Designing a nanobody against a WYL domain-containing protein

How does a binder grip a surface where acidic side chains lie among aromatic rings? Carboxylates are costly to pull out of water without a polar partner, while rings favor being covered. This site on a WYL domain-containing protein from Oscillospiraceae presents both, spread over helices, strands and loops.

Target sequence: MEHEYSKREVCSPQIPQKELKFDDYFSTDIIHLKAIFPKSEKYRLIEEFGIDCYYVTDDGNLLFEWDFASYSNMQSWVFSFGDKVIVLEPLKLCKNRKQQAENIAKKETEYDI

Starting nanobody: QVQLVESGGGSVQAGGSLRLSCAASGSVYTIFYMGWFRQAPGKEREGVAALRVGSSGTYYADSVKGRFTVSLDNAKNTVYLQMNSLKPEDTALYYCAATTRYTDDVLDPSKYAYWGQGTQVTVSA

The two are predicted to dock like this:
Amino acid sequence: MEHEYSKREVCSPQIPQKELKFDDYFSTDIIHLKAIFPKSEKYRLIEEFGIDCYYVTDDGNLLFEWDFASYSNMQSWVFSFGDKVIVLEPLKLCKNRKQQAENIAKKETEYDI
Amino acid sequence: QVQLVESGGGSVQAGGSLRLSCAASGSVYTIFYMGWFRQAPGKEREGVAALRVGSSGTYYADSVKGRFTVSLDNAKNTVYLQMNSLKPEDTALYYCAATTRYTDDVLDPSKYAYWGQGTQVTVSA
């Protein structure tokens, strides 16, 4: 099914097994981030998480995966990258980022030009 | 990269109290657990207390339950260990530690990647 991470559809909600019942193994306590970063962010990711945090995609981008303890910490960390990052999972974060971008754009438009 | 700086160690008589502090800096959003570990002379380093960042989950060694409390000030990125009813056997070098990884063994020192330099706690009879 998946040959290389670079061939995956960006922002695809590819949850390979919906049959996974919630229990302690798939703990909703653990917040899994899956995101695409440009190669220019490689140094920062390695410095913060080590080499195990990403795979290099065919187009040279970085497919990042990591488990976070705190949704708010994950969200703050992701937001520090601005528009450089593309969030694939969790869906809630994708939606939050989209809403915030729309709100920011609306505010900039509302101020007297 | 996470840097940890402990403070608050000292000498106290049995039955007394101390509060240790550990300030975290650097990649603080990536921390999963923060914990306190101790090593007495001639003994192995052992887990004392820990917490999961962003939740109410706390973990204690049996020897300190009811006497020690671990807490986090998220705004200061500082974890505390309130130590009450201190005993001479609590005498040790106390270390703050952090990890960015989930573990089932929260009080196992081998699961922690970042360590402070330690602060001495001495409890006299």

Every verdict on binding comes from a predicted interface, so structures and outcomes alike are computed, not measured. Residues are numbered sequentially along each chain, without an antibody numbering scheme. Mutations are always in the nanobody, and each variant is built from and compared with the current lead, the best design so far.

1. What does V28->L do in CDR1, where the valine only grazes target N73? Prediction: The modelled interaction gets weaker, and the starting design remains the current lead. Leucine finds no steady partner, and the backbone hydrogen bond between binder Q1 and target E47 disappears. The extra bulk may shift the loop without adding any grip.

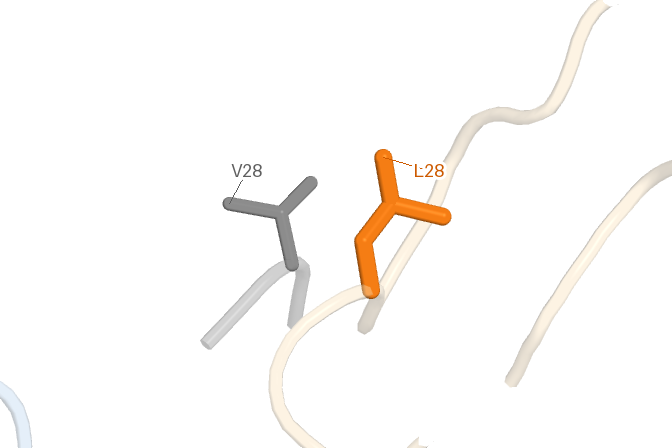
V28->L, with the old side chain gray and the new one orange; target residues, blue in close-ups, are too distant to appear here. Here and below, any dashes link polar atoms that lie close in one sampled model; a bond that most other predictions lack is treated as absent in the text.

2. Binder F32, in CDR1, rests against target D67, F68 and A69. How does a different ring fare in F32->H? Prediction: The mutation is predicted to be very harmful. No reliable binding pose emerges. Histidine is smaller and more polar, so it probably covers this strand and the adjoining loop less well.

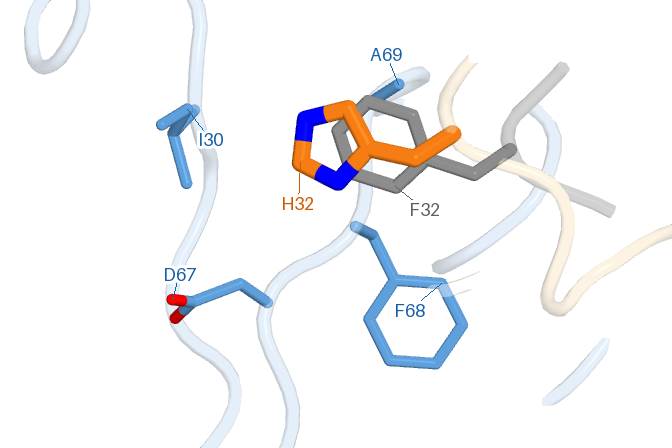
F32->H beside target I30, D67, F68 and A69.

3. What happens when T30->D puts a charge on the CDR1 position that touches target F49? Prediction: The modelled interaction gets much weaker. The nanobody cannot be placed with confidence. A carboxylate plausibly suffers twice here, losing water against an aromatic ring and being repelled by nearby target E48.

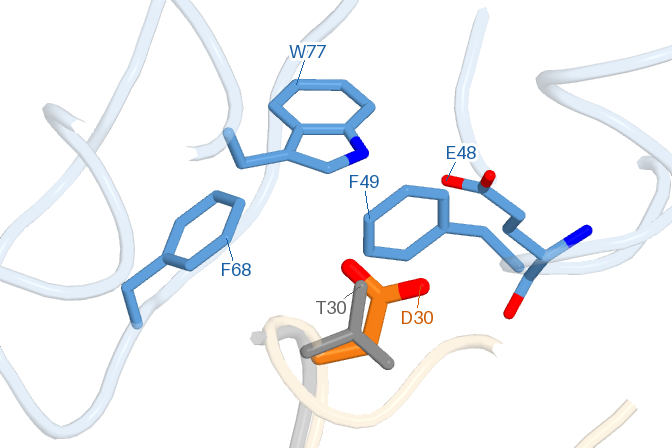
T30->D, overlaid on the earlier pose, with target E48, F49, F68 and W77.

4. In CDR1, Y29 lies against target N73, S76 and W77; in CDR2, R52 hydrogen-bonds to the backbone of target D29 and A69. What follows from Y29->S with R52->L? Prediction: Together they are predicted to be strongly harmful. The complex has no dependable pose. Losing the ring, the hydrogen bonds or both could be responsible.

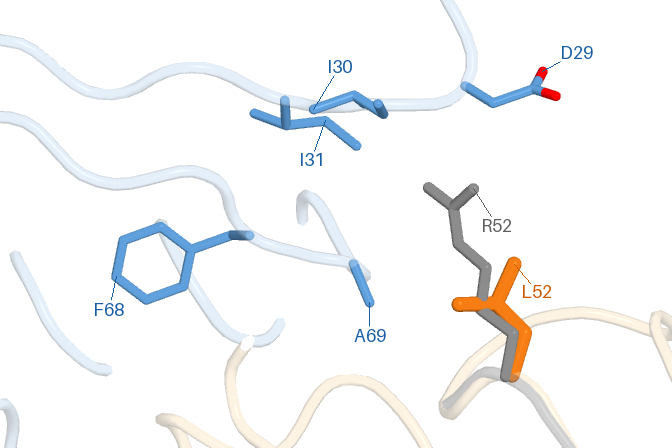
R52->L, overlaid on the earlier pose, with target D29, I30, F68 and A69.

5. In CDR3, T100 makes a backbone hydrogen bond to target W66, and Y102 leans on target I30. What about T100->L with Y102->R? Prediction: The pair is predicted to be harmless but no improvement, so the current lead stays. L100 keeps the hydrogen bond and reaches target E48 and F49. R102 touches target Y25 and I30, bonds to the Y25 backbone and forms a salt bridge with target D67. Binder T30 and R52 also gain interactions, while Q1 loses its bond. The cost of stripping water from polar groups may cancel the gains.

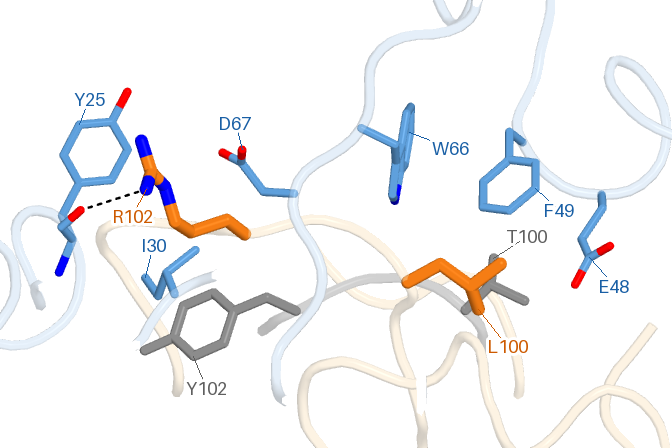
T100->L and Y102->R among target Y25, I30, E48, F49, W66 and D67.

6. How does the nanobody respond to Y29->S with Y102->W, which remove the ring beside target N73, S76 and W77 and enlarge the one on target I30? Prediction: The modelled interaction becomes far weaker. No trustworthy arrangement is found. Y29->S is shared with variant 4, which makes it a suspect, although neither variant isolates it.

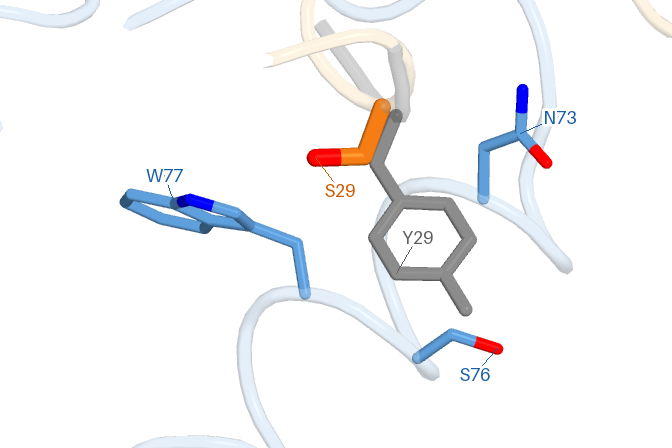
Y29->S, overlaid on the earlier pose, with target N73, S76 and W77.

7. G54 in CDR2 just brushes target S70. What does G54->P bring? Prediction: Proline here is predicted to be harmful. It sits more closely against target S70, but binder R52 loses packing with target D29 while gaining a bond to the backbone of target S27, and binder Q1 loses its bond to target E47. Restricting a flexible glycine position may bend the loop unfavorably.

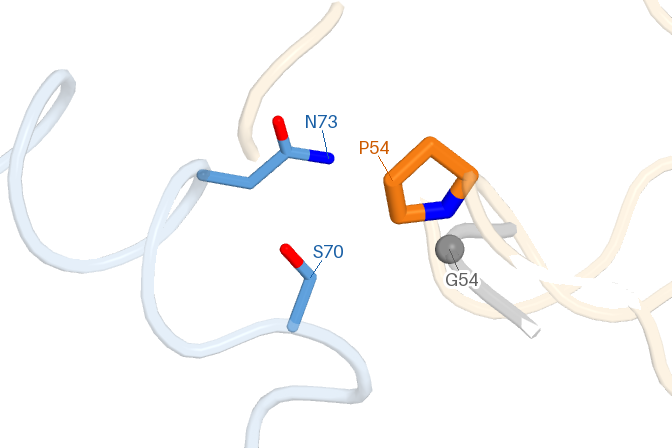
G54->P near target S70 and N73, with the old binder overlaid on the new pose.

8. Suppose Y29->T shortens the side chain facing target N73, S76 and W77, while R52->Y puts a ring beside target D29 and A69. What results? Prediction: A much weaker modelled interaction, and the starting design still leads. With no credible pose to inspect, we can only infer that threonine covers too little of the helix, that tyrosine fits poorly in CDR2, or both.

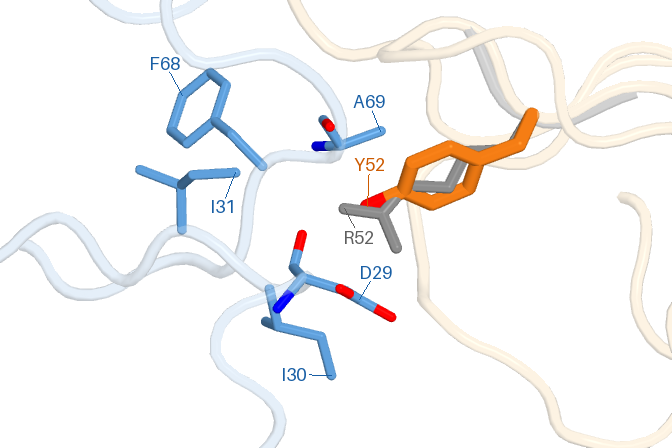
R52->Y, overlaid on the earlier pose, with target D29, I30, F68 and A69.

9. What does R52->P do alone, given that arginine touches and hydrogen-bonds to target D29 and A69? Prediction: It is predicted to be helpful, and this variant becomes the current lead. P52 settles against target T28, while the arginine's bonds and the link from binder Q1 to target E47 are lost. The contacts do not explain the gain; proline may hold CDR2 in a suitable shape. Evidently the arginine is dispensable, which adds to the suspicion on position 29 in variants 4 and 8.

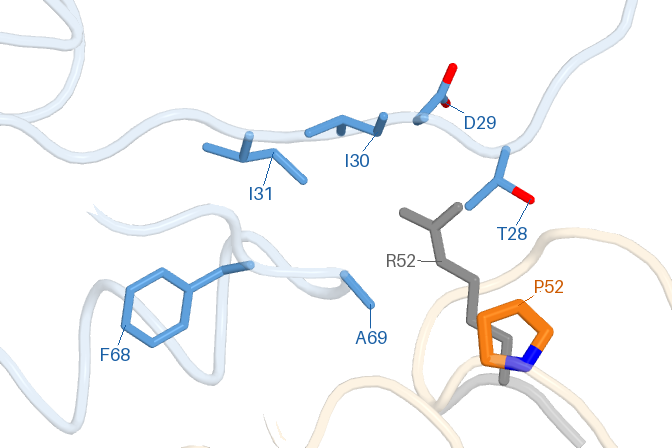
R52->P with target T28, D29, I30, F68 and A69.

10. Binder Y102 still contacts target I30. What is the effect of Y102->R by itself? Prediction: The modelled interaction gets much weaker, and the variant is dropped. Arginine stays on target I30 but makes no salt bridge. Binder F32 gains contact with that same isoleucine, and binder S27 leaves target E48. An unpaired charge is probably a poor substitute for a ring beside a nonpolar side chain.

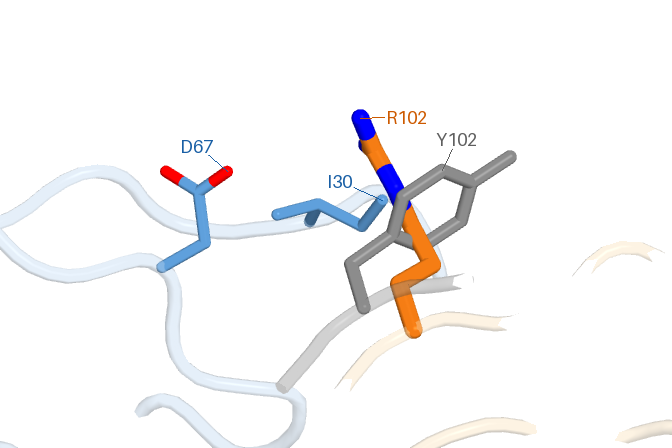
Y102->R with target I30 and D67.

11. And if Y102->R, beside target I30, comes with T100->P, where threonine touches target W66 and makes a backbone hydrogen bond to it? Prediction: The modelled interaction gets stronger, and both mutations join the current lead. P100 keeps the bond and meets target F49, R102 contacts target I30 and forms a salt bridge with target D67, and binder F32 also reaches the isoleucine. Only the proline separates this from variant 10. Since the bridge also appears with leucine in variant 5, a nonpolar residue at 100 may position CDR3 so that the charges pair.

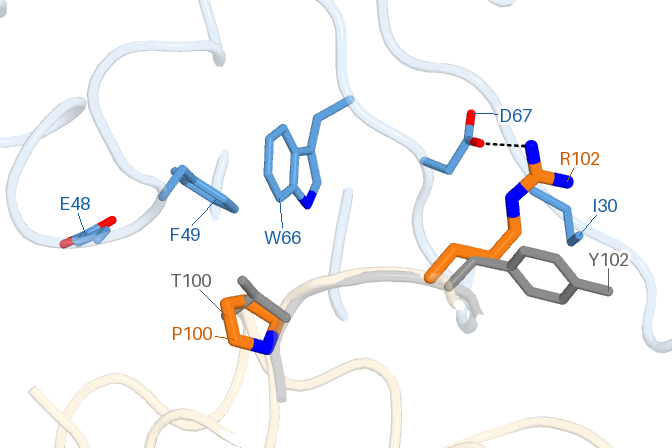
T100->P and Y102->R with target I30, F49, W66 and D67.

12. Binder F32 now covers target I30, D67, F68 and A69, and S55 in CDR2 touches target T28. Where do F32->L and S55->Y take us? Prediction: The combination is predicted to be severely harmful. No convincing complex forms in the model. Leucine may lack the flat face this patch favors, though a bulky tyrosine could also crowd the target loop.

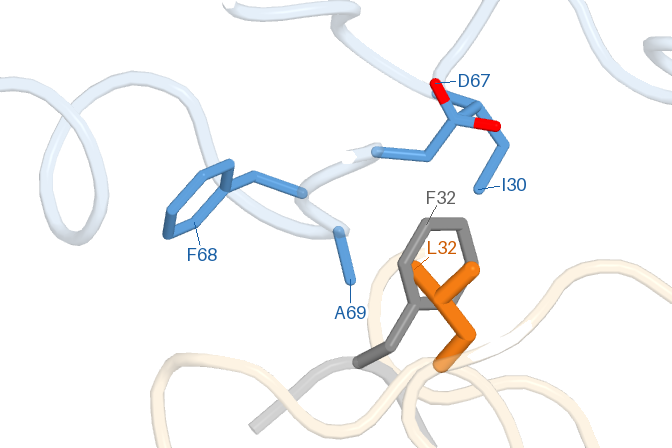
F32->L with target I30, D67, F68 and A69.

13. What comes of Y29->F with T30->G, removing a hydroxyl near target N73, S76 and W77 and a side chain lying on target F49 and W77? Prediction: The modelled interaction weakens sharply. The pose becomes uncertain. Glycine probably gives up packing and loosens CDR1, so we cannot tell whether the tyrosine hydroxyl matters.

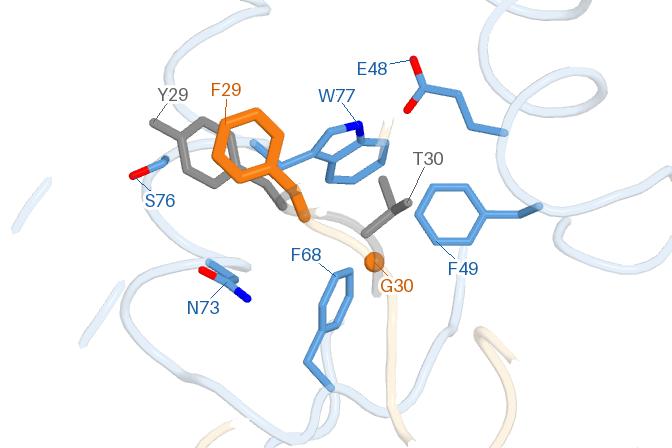
Y29->F and T30->G with target F49, N73, S76 and W77.

14. Binder S55 sits against target T28, while D104 in CDR3 hardly reaches target Y25. How do S55->T and D104->I fare? Prediction: They are predicted to be harmful. T55 only skims target T28, D29 and A69, and I104 holds no lasting contact. Looser CDR2 packing or an exposed hydrophobic group could account for this.

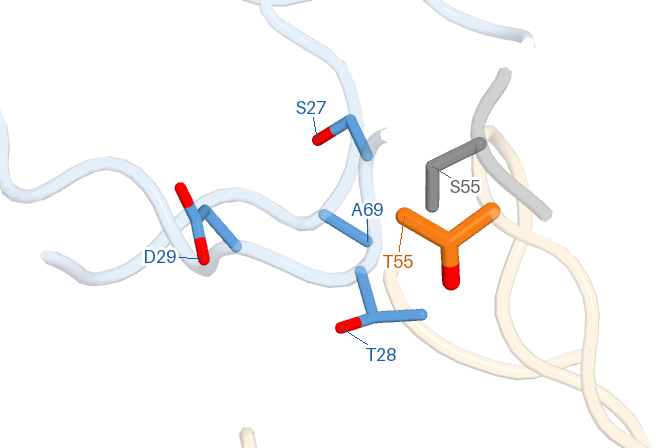
S55->T with target S27, T28, D29 and A69.

15. What does Y29->L alone tell us about the position facing target N73, S76 and W77? Prediction: Leucine makes the modelled interaction far weaker. The nanobody has no well-defined placement. This isolates position 29 and suggests that hydrophobicity is not enough: the helix seems to favor tyrosine's ring, its hydroxyl or both.

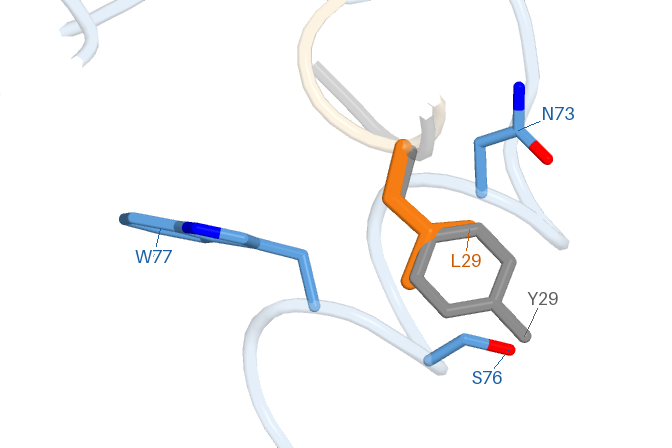
Y29->L, overlaid on the earlier pose, with target N73, S76 and W77.

16. What if Y29->T, against that same helix, accompanies P100->F, where proline touches target F49 and hydrogen-bonds to target W66? Prediction: This is predicted to be very harmful, leaving the current lead unchanged. No pose is reliable. Losing the tyrosine may be sufficient, so phenylalanine at 100 cannot be judged separately.

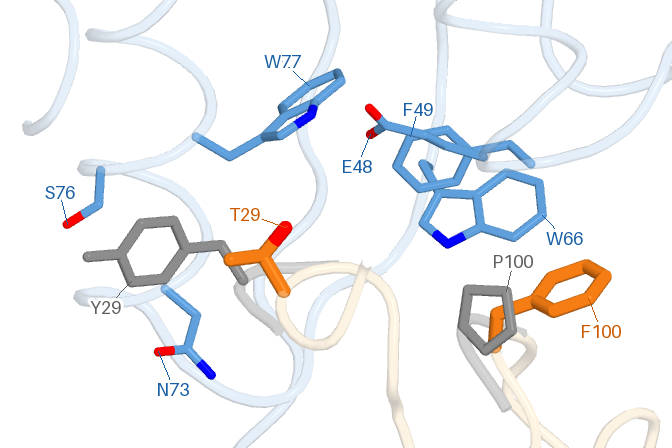
P100->F and Y29->T with target F49, W66, N73, S76 and W77.

17. Neither G57 in CDR2 nor A113 in CDR3 has a steady target contact. What do G57->D and A113->K change? Prediction: The modelled interaction gets stronger, and both are carried forward. K113 hydrogen-bonds to the backbone of target E47 and E48, while D57 remains without a partner. The long, positive lysine reaching an acidic helix is the likelier cause, though neither mutation is tested alone.

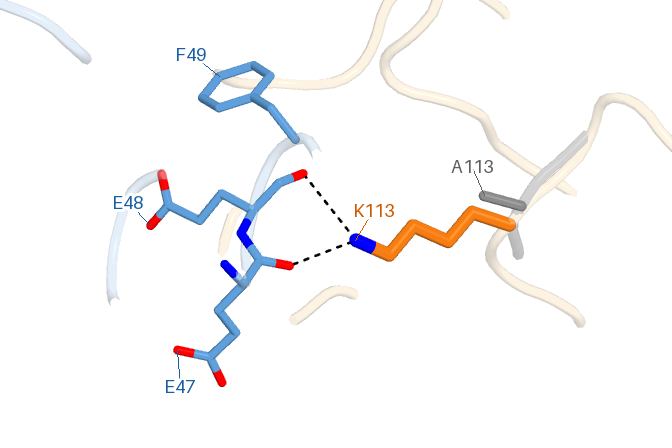
A113->K with target E47, E48 and F49.

The best design overall is variant 17, carrying R52->P, G57->D, T100->P, Y102->R and A113->K. Its interface is modelled with confidence, and its predicted interaction is far stronger than that of the starting nanobody.

Final sequence: QVQLVESGGGSVQAGGSLRLSCAASGSVYTIFYMGWFRQAPGKEREGVAALPVGSSDTYYADSVKGRFTVSLDNAKNTVYLQMNSLKPEDTALYYCAATPRRTDDVLDPSKYKYWGQGTQVTVSA

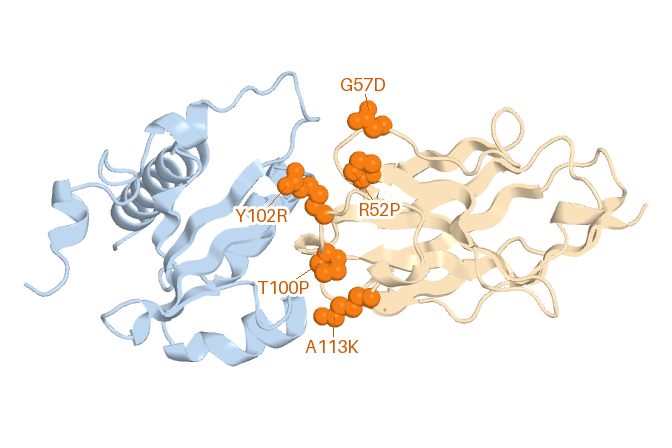
The whole final complex, with the target pale blue, the binder pale orange and side chains that differ from the start as orange spheres.

So what does this target want from a binder? In CDR1, the predictions favor tyrosine at 29 against target N73, S76 and W77, threonine at 30 on target F49 and W77, and phenylalanine at 32 across target I30, D67, F68 and A69. In CDR2, they prefer proline to arginine at 52, but glycine to proline at 54.

In CDR3, they favor proline at 100, touching target F49 with its backbone bonded to target W66, and positive side chains that reach definite partners. Binder R101 pairs with target D52, binder R102 with target D67, and binder K113 with the backbone of target E47 and E48. Framework Q1 also bonds to target E47 in the final model.

The predictions argue against a nonaromatic residue at binder position 29, an acid at 30, a small polar ring at 32, and arginine at 102 when it lacks its salt bridge.